User: The target is an XRE family transcriptional regulator from a Candidatus Saccharibacteria bacterium: MNEAKLRKSIGSNLQKARKAKRLTQREVAEAVGLTTNYYATLEQGAAIASVETLYAVFKFLGVKASSIFPDRA

The starting binder is this nanobody: QVQLVETGGGLVQTGGSLRLSCKASGRTSSLAIMGWFRQAPGKERDFVAKILLIIGFATYADSVKGRFTISRDNASNMVYLLMNNLKPEDTAVYYCAAGGAIDGGYFNVASAAYWGQGTQVTVSS

Predicted complex (target, then binder):
Amino acid sequence: MNEAKLRKSIGSNLQKARKAKRLTQREVAEAVGLTTNYYATLEQGAAIASVETLYAVFKFLGVKASSIFPDRA
Amino acid sequence: QVQLVETGGGLVQTGGSLRLSCKASGRTSSLAIMGWFRQAPGKERDFVAKILLIIGFATYADSVKGRFTISRDNASNMVYLLMNNLKPEDTAVYYCAAGGAIDGGYFNVASAAYWGQGTQVTVSS
Repeated sequence: MNEAKLRKSIGSNLQKARKAKRLTQREVAEAVGLTTNYYATLEQGAAIASVETLYAVFKFLGVKASSIFPDRA
Repeated sequence: QVQLVETGGGLVQTGGSLRLSCKASGRTSSLAIMGWFRQAPGKERDFVAKILLIIGFATYADSVKGRFTISRDNASNMVYLLMNNLKPEDTAVYYCAAGGAIDGGYFNVASAAYWGQGTQVTVSS
């Protein structure tokens, strides 16, 4: 279906949000208790995080879920 | 190598409060997550609460939400569990647990790297 497209979209939006805050992947990963490699795979769309993990990342980056998840329309 | 030591357990009446403490020592800079689990007699070890050490983000089991509060003091390598409005079903051995950064998945009994010896909490009717 479009699960891989969804992962890529989420990852791209995470990267954009992180770069807007001028943060490295390591800084985000450490803040939320993830390895840097795993966080990098989230940005690449190669893995998907649990809802709990995504929420922690959103809170750390100061972003809304609507800015990360693709539009439902 | 990390050692965890729990203190603060004891006997308390229904409706009472206790605060558990967990002191981490050793290579504590490798830790990213700490939390509490509990094991009632004849039951499996269950999740209670966890906290992400850098940002202080806390997560709770549904059965304790609104009654228990986890907090941390990174300067002293301490994590606390404040337990209010205690009930007989909260009677258990409470274990402090810790781990480093996770590579996906959840912080749970299978993934926690370090465990304390446990402290008994008994809630009388």

Where do they meet?

Model: Numbering runs sequentially along each chain, without an antibody scheme. The binder's CDR2 loop covers a largely hydrophobic helical patch that includes target Ala31, Val32, Ala56 and Phe60, and makes polar contacts with target Glu52. CDR3 lies along the target loop from Gly33 to Thr35 and reaches target Ser50. All structures and binding outcomes here are computed, not measured.

User: Binder Lys50 forms a salt bridge with target Glu52, and binder Asp103 hydrogen-bonds to target Thr35. Does K50D with D103Y render the binder less effective in the predictions?

Model: Yes, predicted binding is far weaker, and the candidate has no reliable placement. Aspartate would face the target's glutamate with a like charge, a plausible cause, although losing binder Asp103 may also matter.

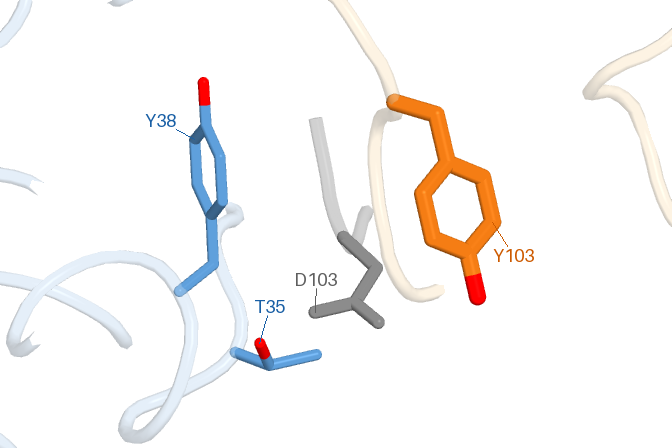
D103Y overlaid on the earlier pose near target Thr35 and Tyr38, with the old side chain gray, the new one orange and target residues blue. The close-ups each come from a single predicted structure, whose polar contacts are dashed; the text counts only contacts that most of the models share.

User: Binder Leu52 rests against target Val32, while binder Gly105 grazes target Ser50 and Thr53. Explain what L52D with G105L does to binding.

Model: It severely impairs predicted binding, leaving no clear docking. Burying a charge against valine is probably costly, and leucine may not fit where glycine sits, but the two effects cannot be separated.

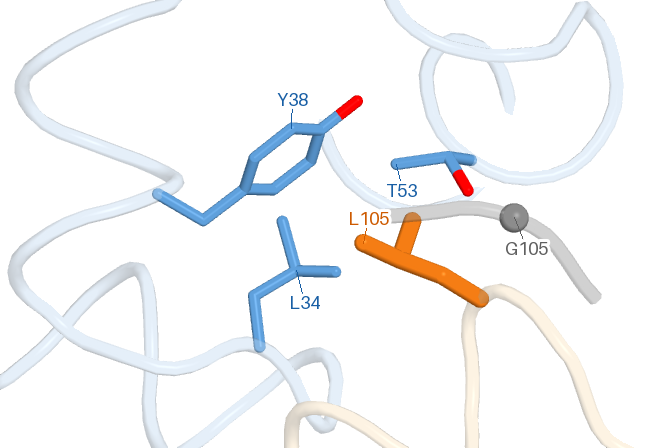
G105L superimposed on the earlier pose, with target Leu34, Tyr38 and Thr53.

User: Binder Ile55 contacts target Ala31 and Phe60, and binder Tyr106 contacts target Ser50. Does I55K with Y106D leave affinity intact?

Model: No, predicted affinity drops, and the new contacts are uncertain. Both mutations put charges in place of packing side chains, and lysine seems poorly suited to the nonpolar patch around target Phe60.

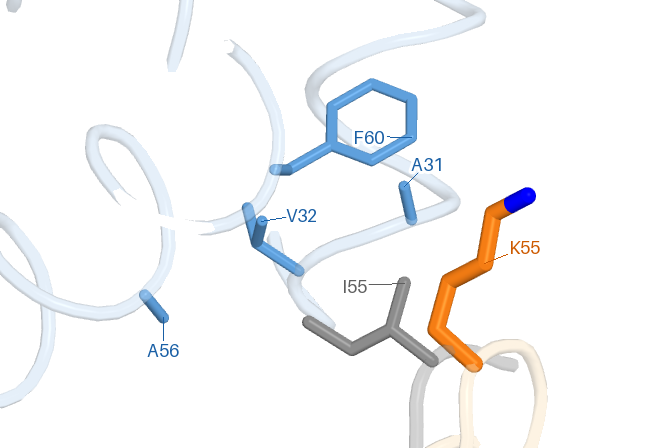
I55K beside target Ala31, Val32, Ala56 and Phe60.

User: Binder Phe57 lies on target Ala56, near the patch under binder Ile55. Describe the change in predicted affinity resulting from I55K with F57I.

Model: Predicted affinity falls steeply, with no dependable bound arrangement. Removing the aromatic ring may compound the cost of putting lysine on a hydrophobic surface.

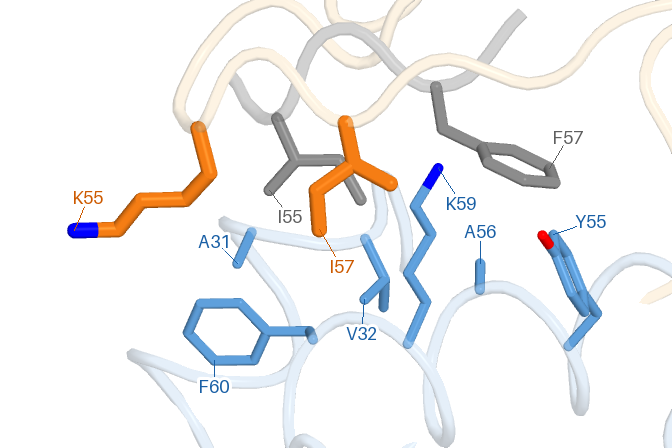
I55K and F57I with target Ala31, Val32, Tyr55, Ala56, Lys59 and Phe60.

User: Binder Ile102 touches target Leu34 and makes backbone hydrogen bonds with target Gly33 and Thr35. Does I102F reduce binding when combined with I55R by target Phe60 and Y106W by target Ser50?

Model: Yes, it greatly reduces predicted binding, and no convincing complex emerges. Arginine again brings charge to the nonpolar patch, and the larger CDR3 rings may add crowding. The starting design remains the incumbent, the best so far.

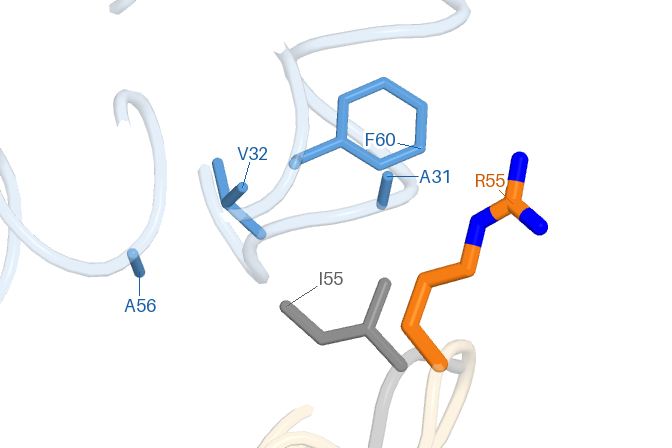
I55R near target Ala31, Val32, Ala56 and Phe60.

User: Should I expect F57Y with Y106F, altering the rings against target Ala56 and Ser50, to leave binding intact or change it?

Model: Expect it to stay roughly intact, so the incumbent stands. Binder Tyr57 contacts target Tyr55, Ala56 and Lys59, and binder Phe106 still meets target Ser50. Each mutation only adds or removes a hydroxyl, which probably preserves the packing.

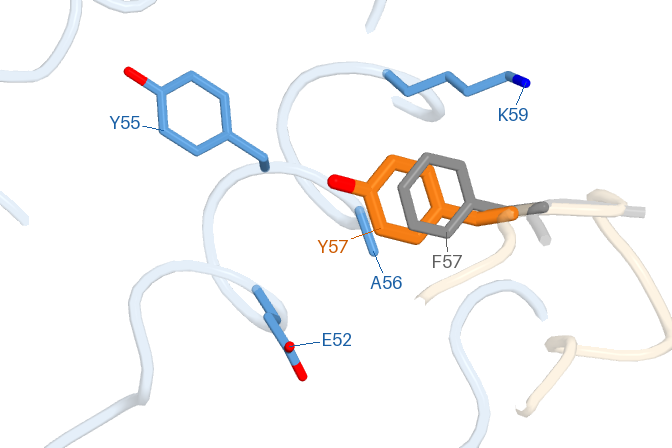
F57Y with target Glu52, Tyr55, Ala56 and Lys59.

User: Binder Ala101 sits against target Leu34 and Thr35, and binder Ile55 against target Ala31 and Phe60. Does I55W with A101P render the binder less effective?

Model: No, it is predicted to be more effective, and this candidate becomes the incumbent. Binder Trp55 keeps the old contacts and adds target Val32, Ala56 and Lys59, while binder Pro101 retains alanine's partners. Binder Tyr106 gains target Glu52, though binder Phe57 leaves target Ala56 and binder Thr59 loses its hydrogen bond to target Glu52. Broader hydrophobic coverage, a stiffer CDR3 or both could explain the gain.

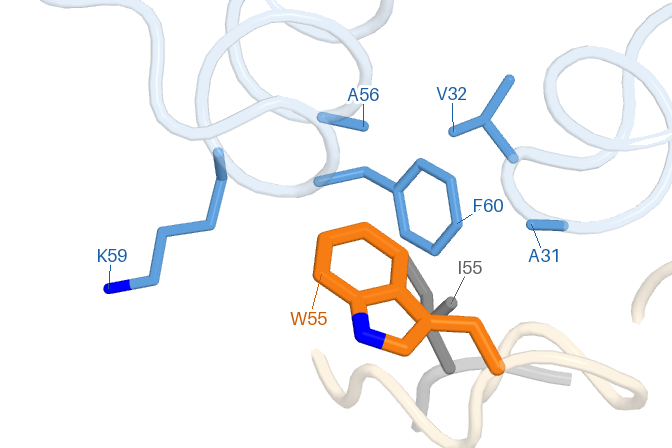
I55W with target Ala31, Val32, Ala56, Lys59 and Phe60.

User: Binder Ile54 touches target Glu30 and Ala31, binder Gly100 has no consistent partner, and binder Tyr106 meets target Ser50 and Glu52. Explain what I54V, G100P and Y106A together do to binding.

Model: They enhance predicted binding, and all three are carried forward. Binder Val54 keeps the same partners, binder Pro100 and Ala106 make no lasting contact, and binder Asp103 gains packing against target Thr35. The tyrosine appears dispensable here. Proline may help preshape CDR3, but the contacts alone do not explain the improvement.

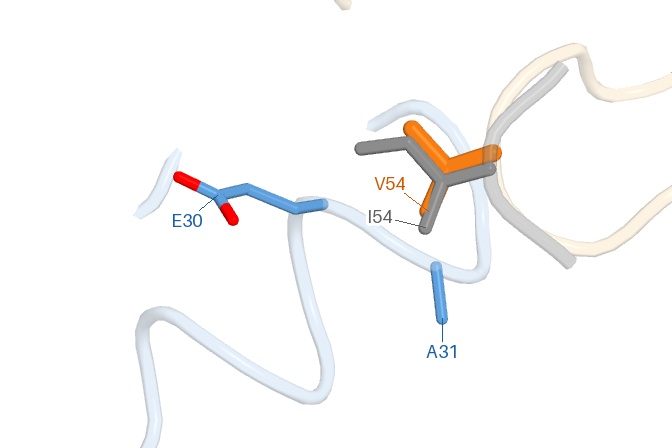
I54V beside target Glu30 and Ala31.

User: Binder Gly104 and Gly105 both brush target Tyr38, and the latter also skims target Ser50 and Thr53. Does G104Q with G105E leave affinity intact?

Model: No, predicted affinity drops sharply. Binder Gln104 makes a backbone hydrogen bond to target Tyr38, but binder Glu105 finds no stable partner, and binder Asp103 loses its hydrogen bond to target Thr35. The loop may need glycine's small size or backbone freedom at position 105.

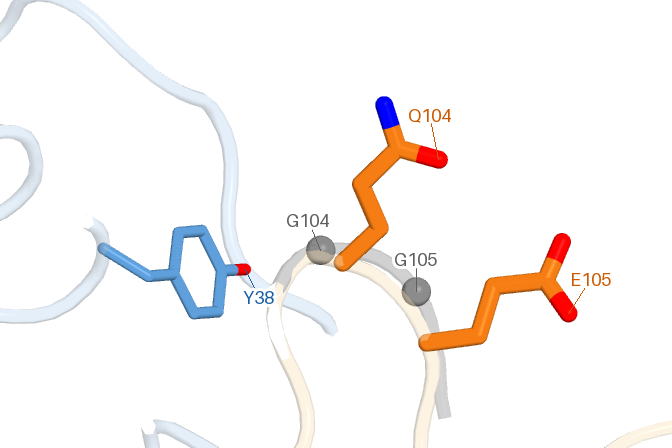
G104Q and G105E near target Tyr38.

User: Binder Leu52 contacts target Val32, binder Ile102 follows target Gly33 to Thr35, and binder Gly105 lightly meets target Tyr38, Ser50 and Thr53. Describe the change in predicted affinity from L52P, I102N and G105Q.

Model: Predicted affinity falls a long way, and the binder's position is unresolved. Proline could distort CDR2, asparagine gives up hydrophobic surface, and glutamine could crowd the CDR3 turn. Any of these might be responsible.

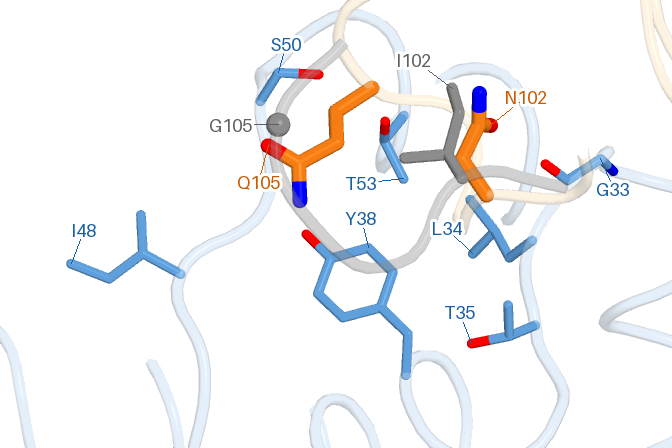
I102N and G105Q overlaid on the earlier pose, with target Gly33, Leu34, Thr35, Tyr38, Ser50 and Thr53.

User: Binder Trp55 spans the patch around target Ala56 and Phe60, and binder Pro101 touches target Leu34 and Thr35. Does W55G with P101Y reduce binding?

Model: Yes, modelled binding is much reduced, with no trustworthy docking. Glycine probably leaves the hydrophobic patch uncovered, while tyrosine replaces a compact, rigid residue with one that may be too bulky.

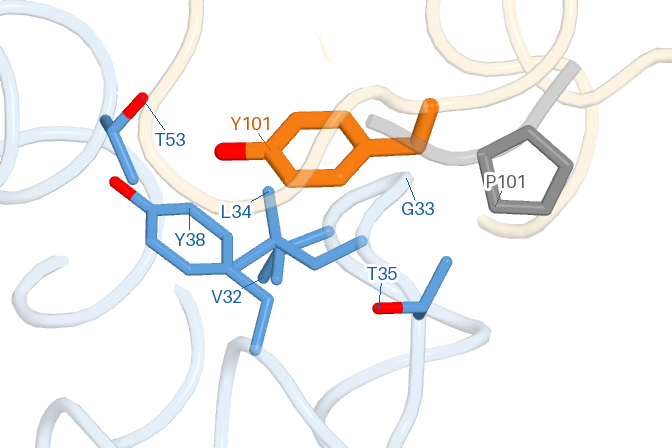
P101Y placed on the earlier pose, with target Val32, Gly33, Leu34, Thr35, Tyr38 and Thr53.

User: Should I expect K50R with L52P, at the salt bridge to target Glu52 and the contact with target Val32, to leave binding intact or change it?

Model: Expect a large change for the worse, with no well-defined complex. Arginine keeps the positive charge, so suspicion falls on proline, which restricts the backbone and removes an amide hydrogen. Arginine's different shape could still contribute.

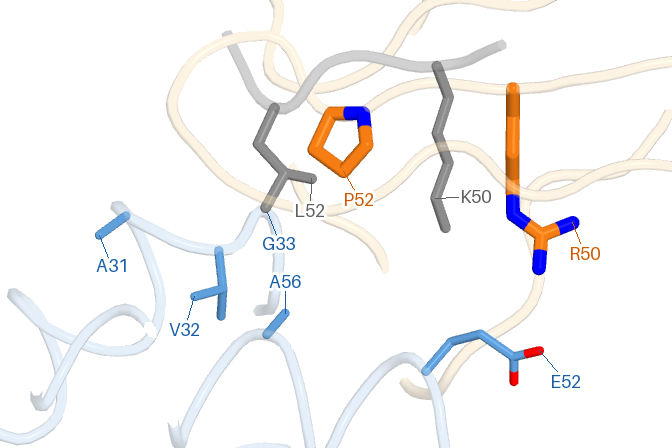
K50R and L52P with target Ala31, Val32, Gly33, Glu52 and Ala56.

User: L52I alters the contact with target Val32, while W55I and P101A restore the starting residues by target Phe60 and Leu34. Does this combination render the binder less effective?

Model: Yes, it is predicted to be far less effective, and its contacts cannot be assigned. Undoing an earlier favorable pair may contribute, and isoleucine, which branches closer to the backbone than leucine, may fit binder position 52 poorly.

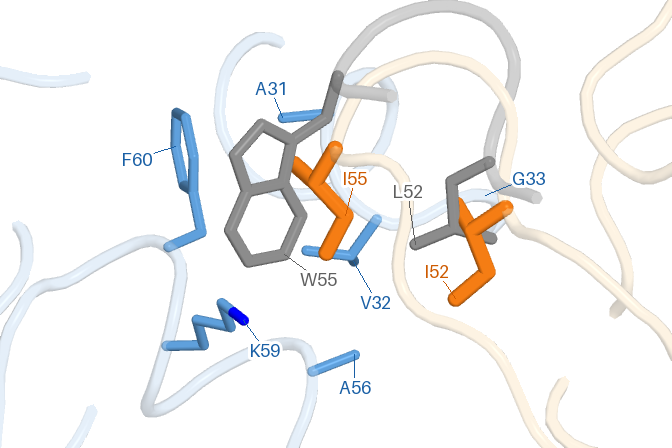
W55I and L52I with target Ala31, Val32, Gly33, Ala56, Lys59 and Phe60.

User: Binder Trp55 covers target Ala31, Val32, Ala56, Lys59 and Phe60, while binder Gly104 only grazes target Tyr38. Explain what W55I with G104L does to binding.

Model: It enhances predicted binding, giving a new incumbent. Binder Ile55 contacts target Ala31, Ala56 and Phe60. Binder Leu104 lies against target Glu52 and makes a backbone hydrogen bond to target Thr53. Hydrogen bonds also form from binder Thr59 to target Glu52 and from binder Asp103 to target Tyr38, while binder Val54, Pro101 and Ile102 lose packing with target Glu30, Thr35 and Leu34, respectively.

Leucine may reseat CDR3 favorably, though neither mutation is tested alone. Tryptophan is evidently not essential, so the previous candidate's loss probably involves L52I or P101A.

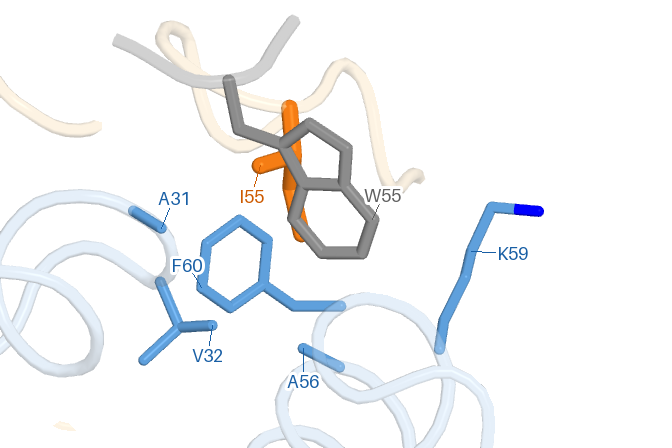
W55I beside target Ala31, Val32, Ala56, Lys59 and Phe60.

User: Binder Ile102 and Gly105 now make backbone hydrogen bonds to target Gly33 and Ser50, respectively. Does I102H with G105Q leave affinity intact?

Model: No, computed affinity drops heavily, and no placement is credible. Even backbone bonds depend on side chains allowing the necessary loop shape, which either mutation might disturb.

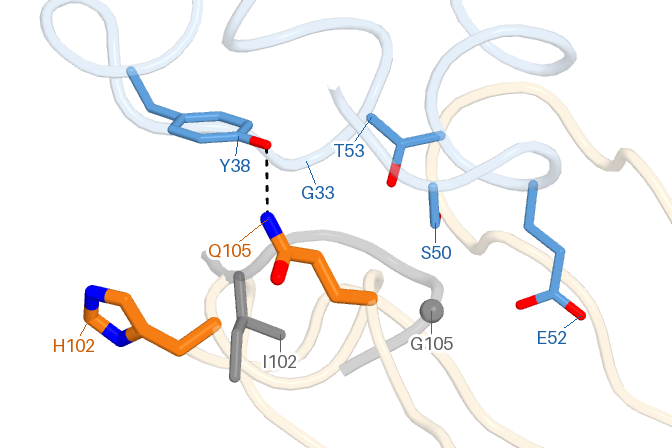
I102H and G105Q with target Gly33, Tyr38, Ser50, Glu52 and Thr53.

User: Describe the change in predicted affinity from I55T, at the contact with target Ala31, Ala56 and Phe60, together with I102L, at the backbone bond to target Gly33.

Model: Predicted affinity falls greatly, leaving the binding geometry uncertain. Threonine is smaller and more polar than isoleucine, so it likely covers the patch poorly. Leucine's different branching may also unsettle CDR3.

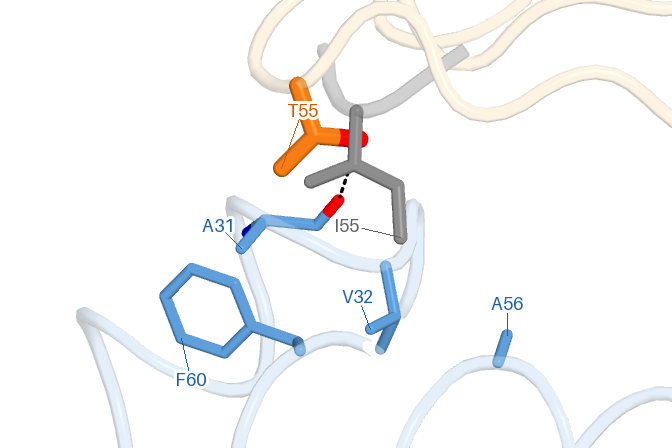
I55T near target Ala31, Val32, Ala56 and Phe60.

User: Binder Lys50 pairs with target Glu52, binder Ile55 sits by target Phe60, and binder Phe57 now contacts target Tyr55, Ala56 and Lys59. Do K50Y, I55T and F57H reduce binding?

Model: Yes, predicted binding is far weaker, with no reliable complex, and the incumbent stays. The likely cause is losing the salt bridge while making two hydrophobic contacts more polar.

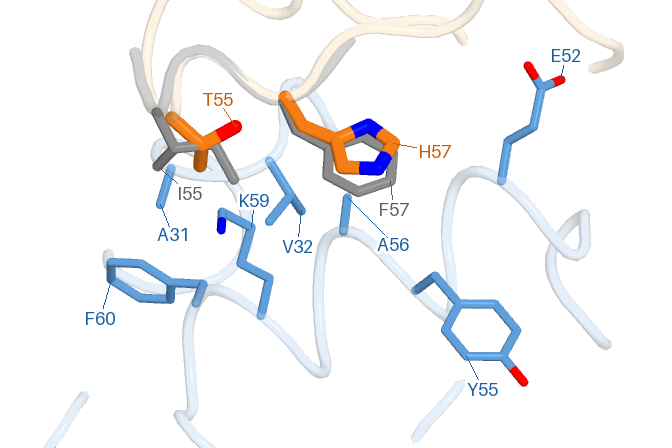
F57H and I55T superimposed on the earlier pose, with target Ala31, Val32, Glu52, Tyr55, Ala56, Lys59 and Phe60.

User: Which design is best overall?

Model: The incumbent carrying I54V, G100P, A101P, G104L and Y106A: QVQLVETGGGLVQTGGSLRLSCKASGRTSSLAIMGWFRQAPGKERDFVAKILLVIGFATYADSVKGRFTISRDNASNMVYLLMNNLKPEDTAVYYCAAGPPIDLGAFNVASAAYWGQGTQVTVSS

Its predicted binding is far better than the starting design's, with moderate confidence in the modelled interface.

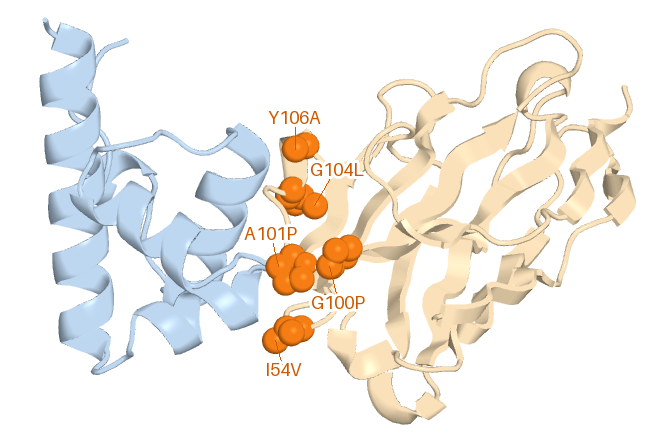
The whole final complex, with the target pale blue, the binder pale orange and side chains that differ from the start as orange spheres.

User: What does this target want from a binder?

Model: The predictions favor a hydrophobic CDR2 face: binder Leu52 on target Val32, binder Val54 on target Ala31, isoleucine or tryptophan at binder position 55 over target Ala56 and Phe60, and phenylalanine or tyrosine at binder position 57. Beside that face, binder Lys50 and Thr59 give target Glu52 a positive charge and a hydrogen bond.

In the binder's CDR3, they favor Pro100 and Pro101, probably for stiffness, and accept a small Ala106. Binder Ile102 and Gly105 supply backbone bonds to target Gly33 and Ser50, binder Asp103 hydrogen-bonds to target Tyr38, Ser50 and Thr53, and binder Leu104 adds packing against target Glu52.

They disfavor candidates that put charged, polar or tiny residues at binder position 55, or that replace binder Lys50, Leu52, Ile102 or Gly105. Because every candidate combines mutations, each of these single-position preferences is an inference.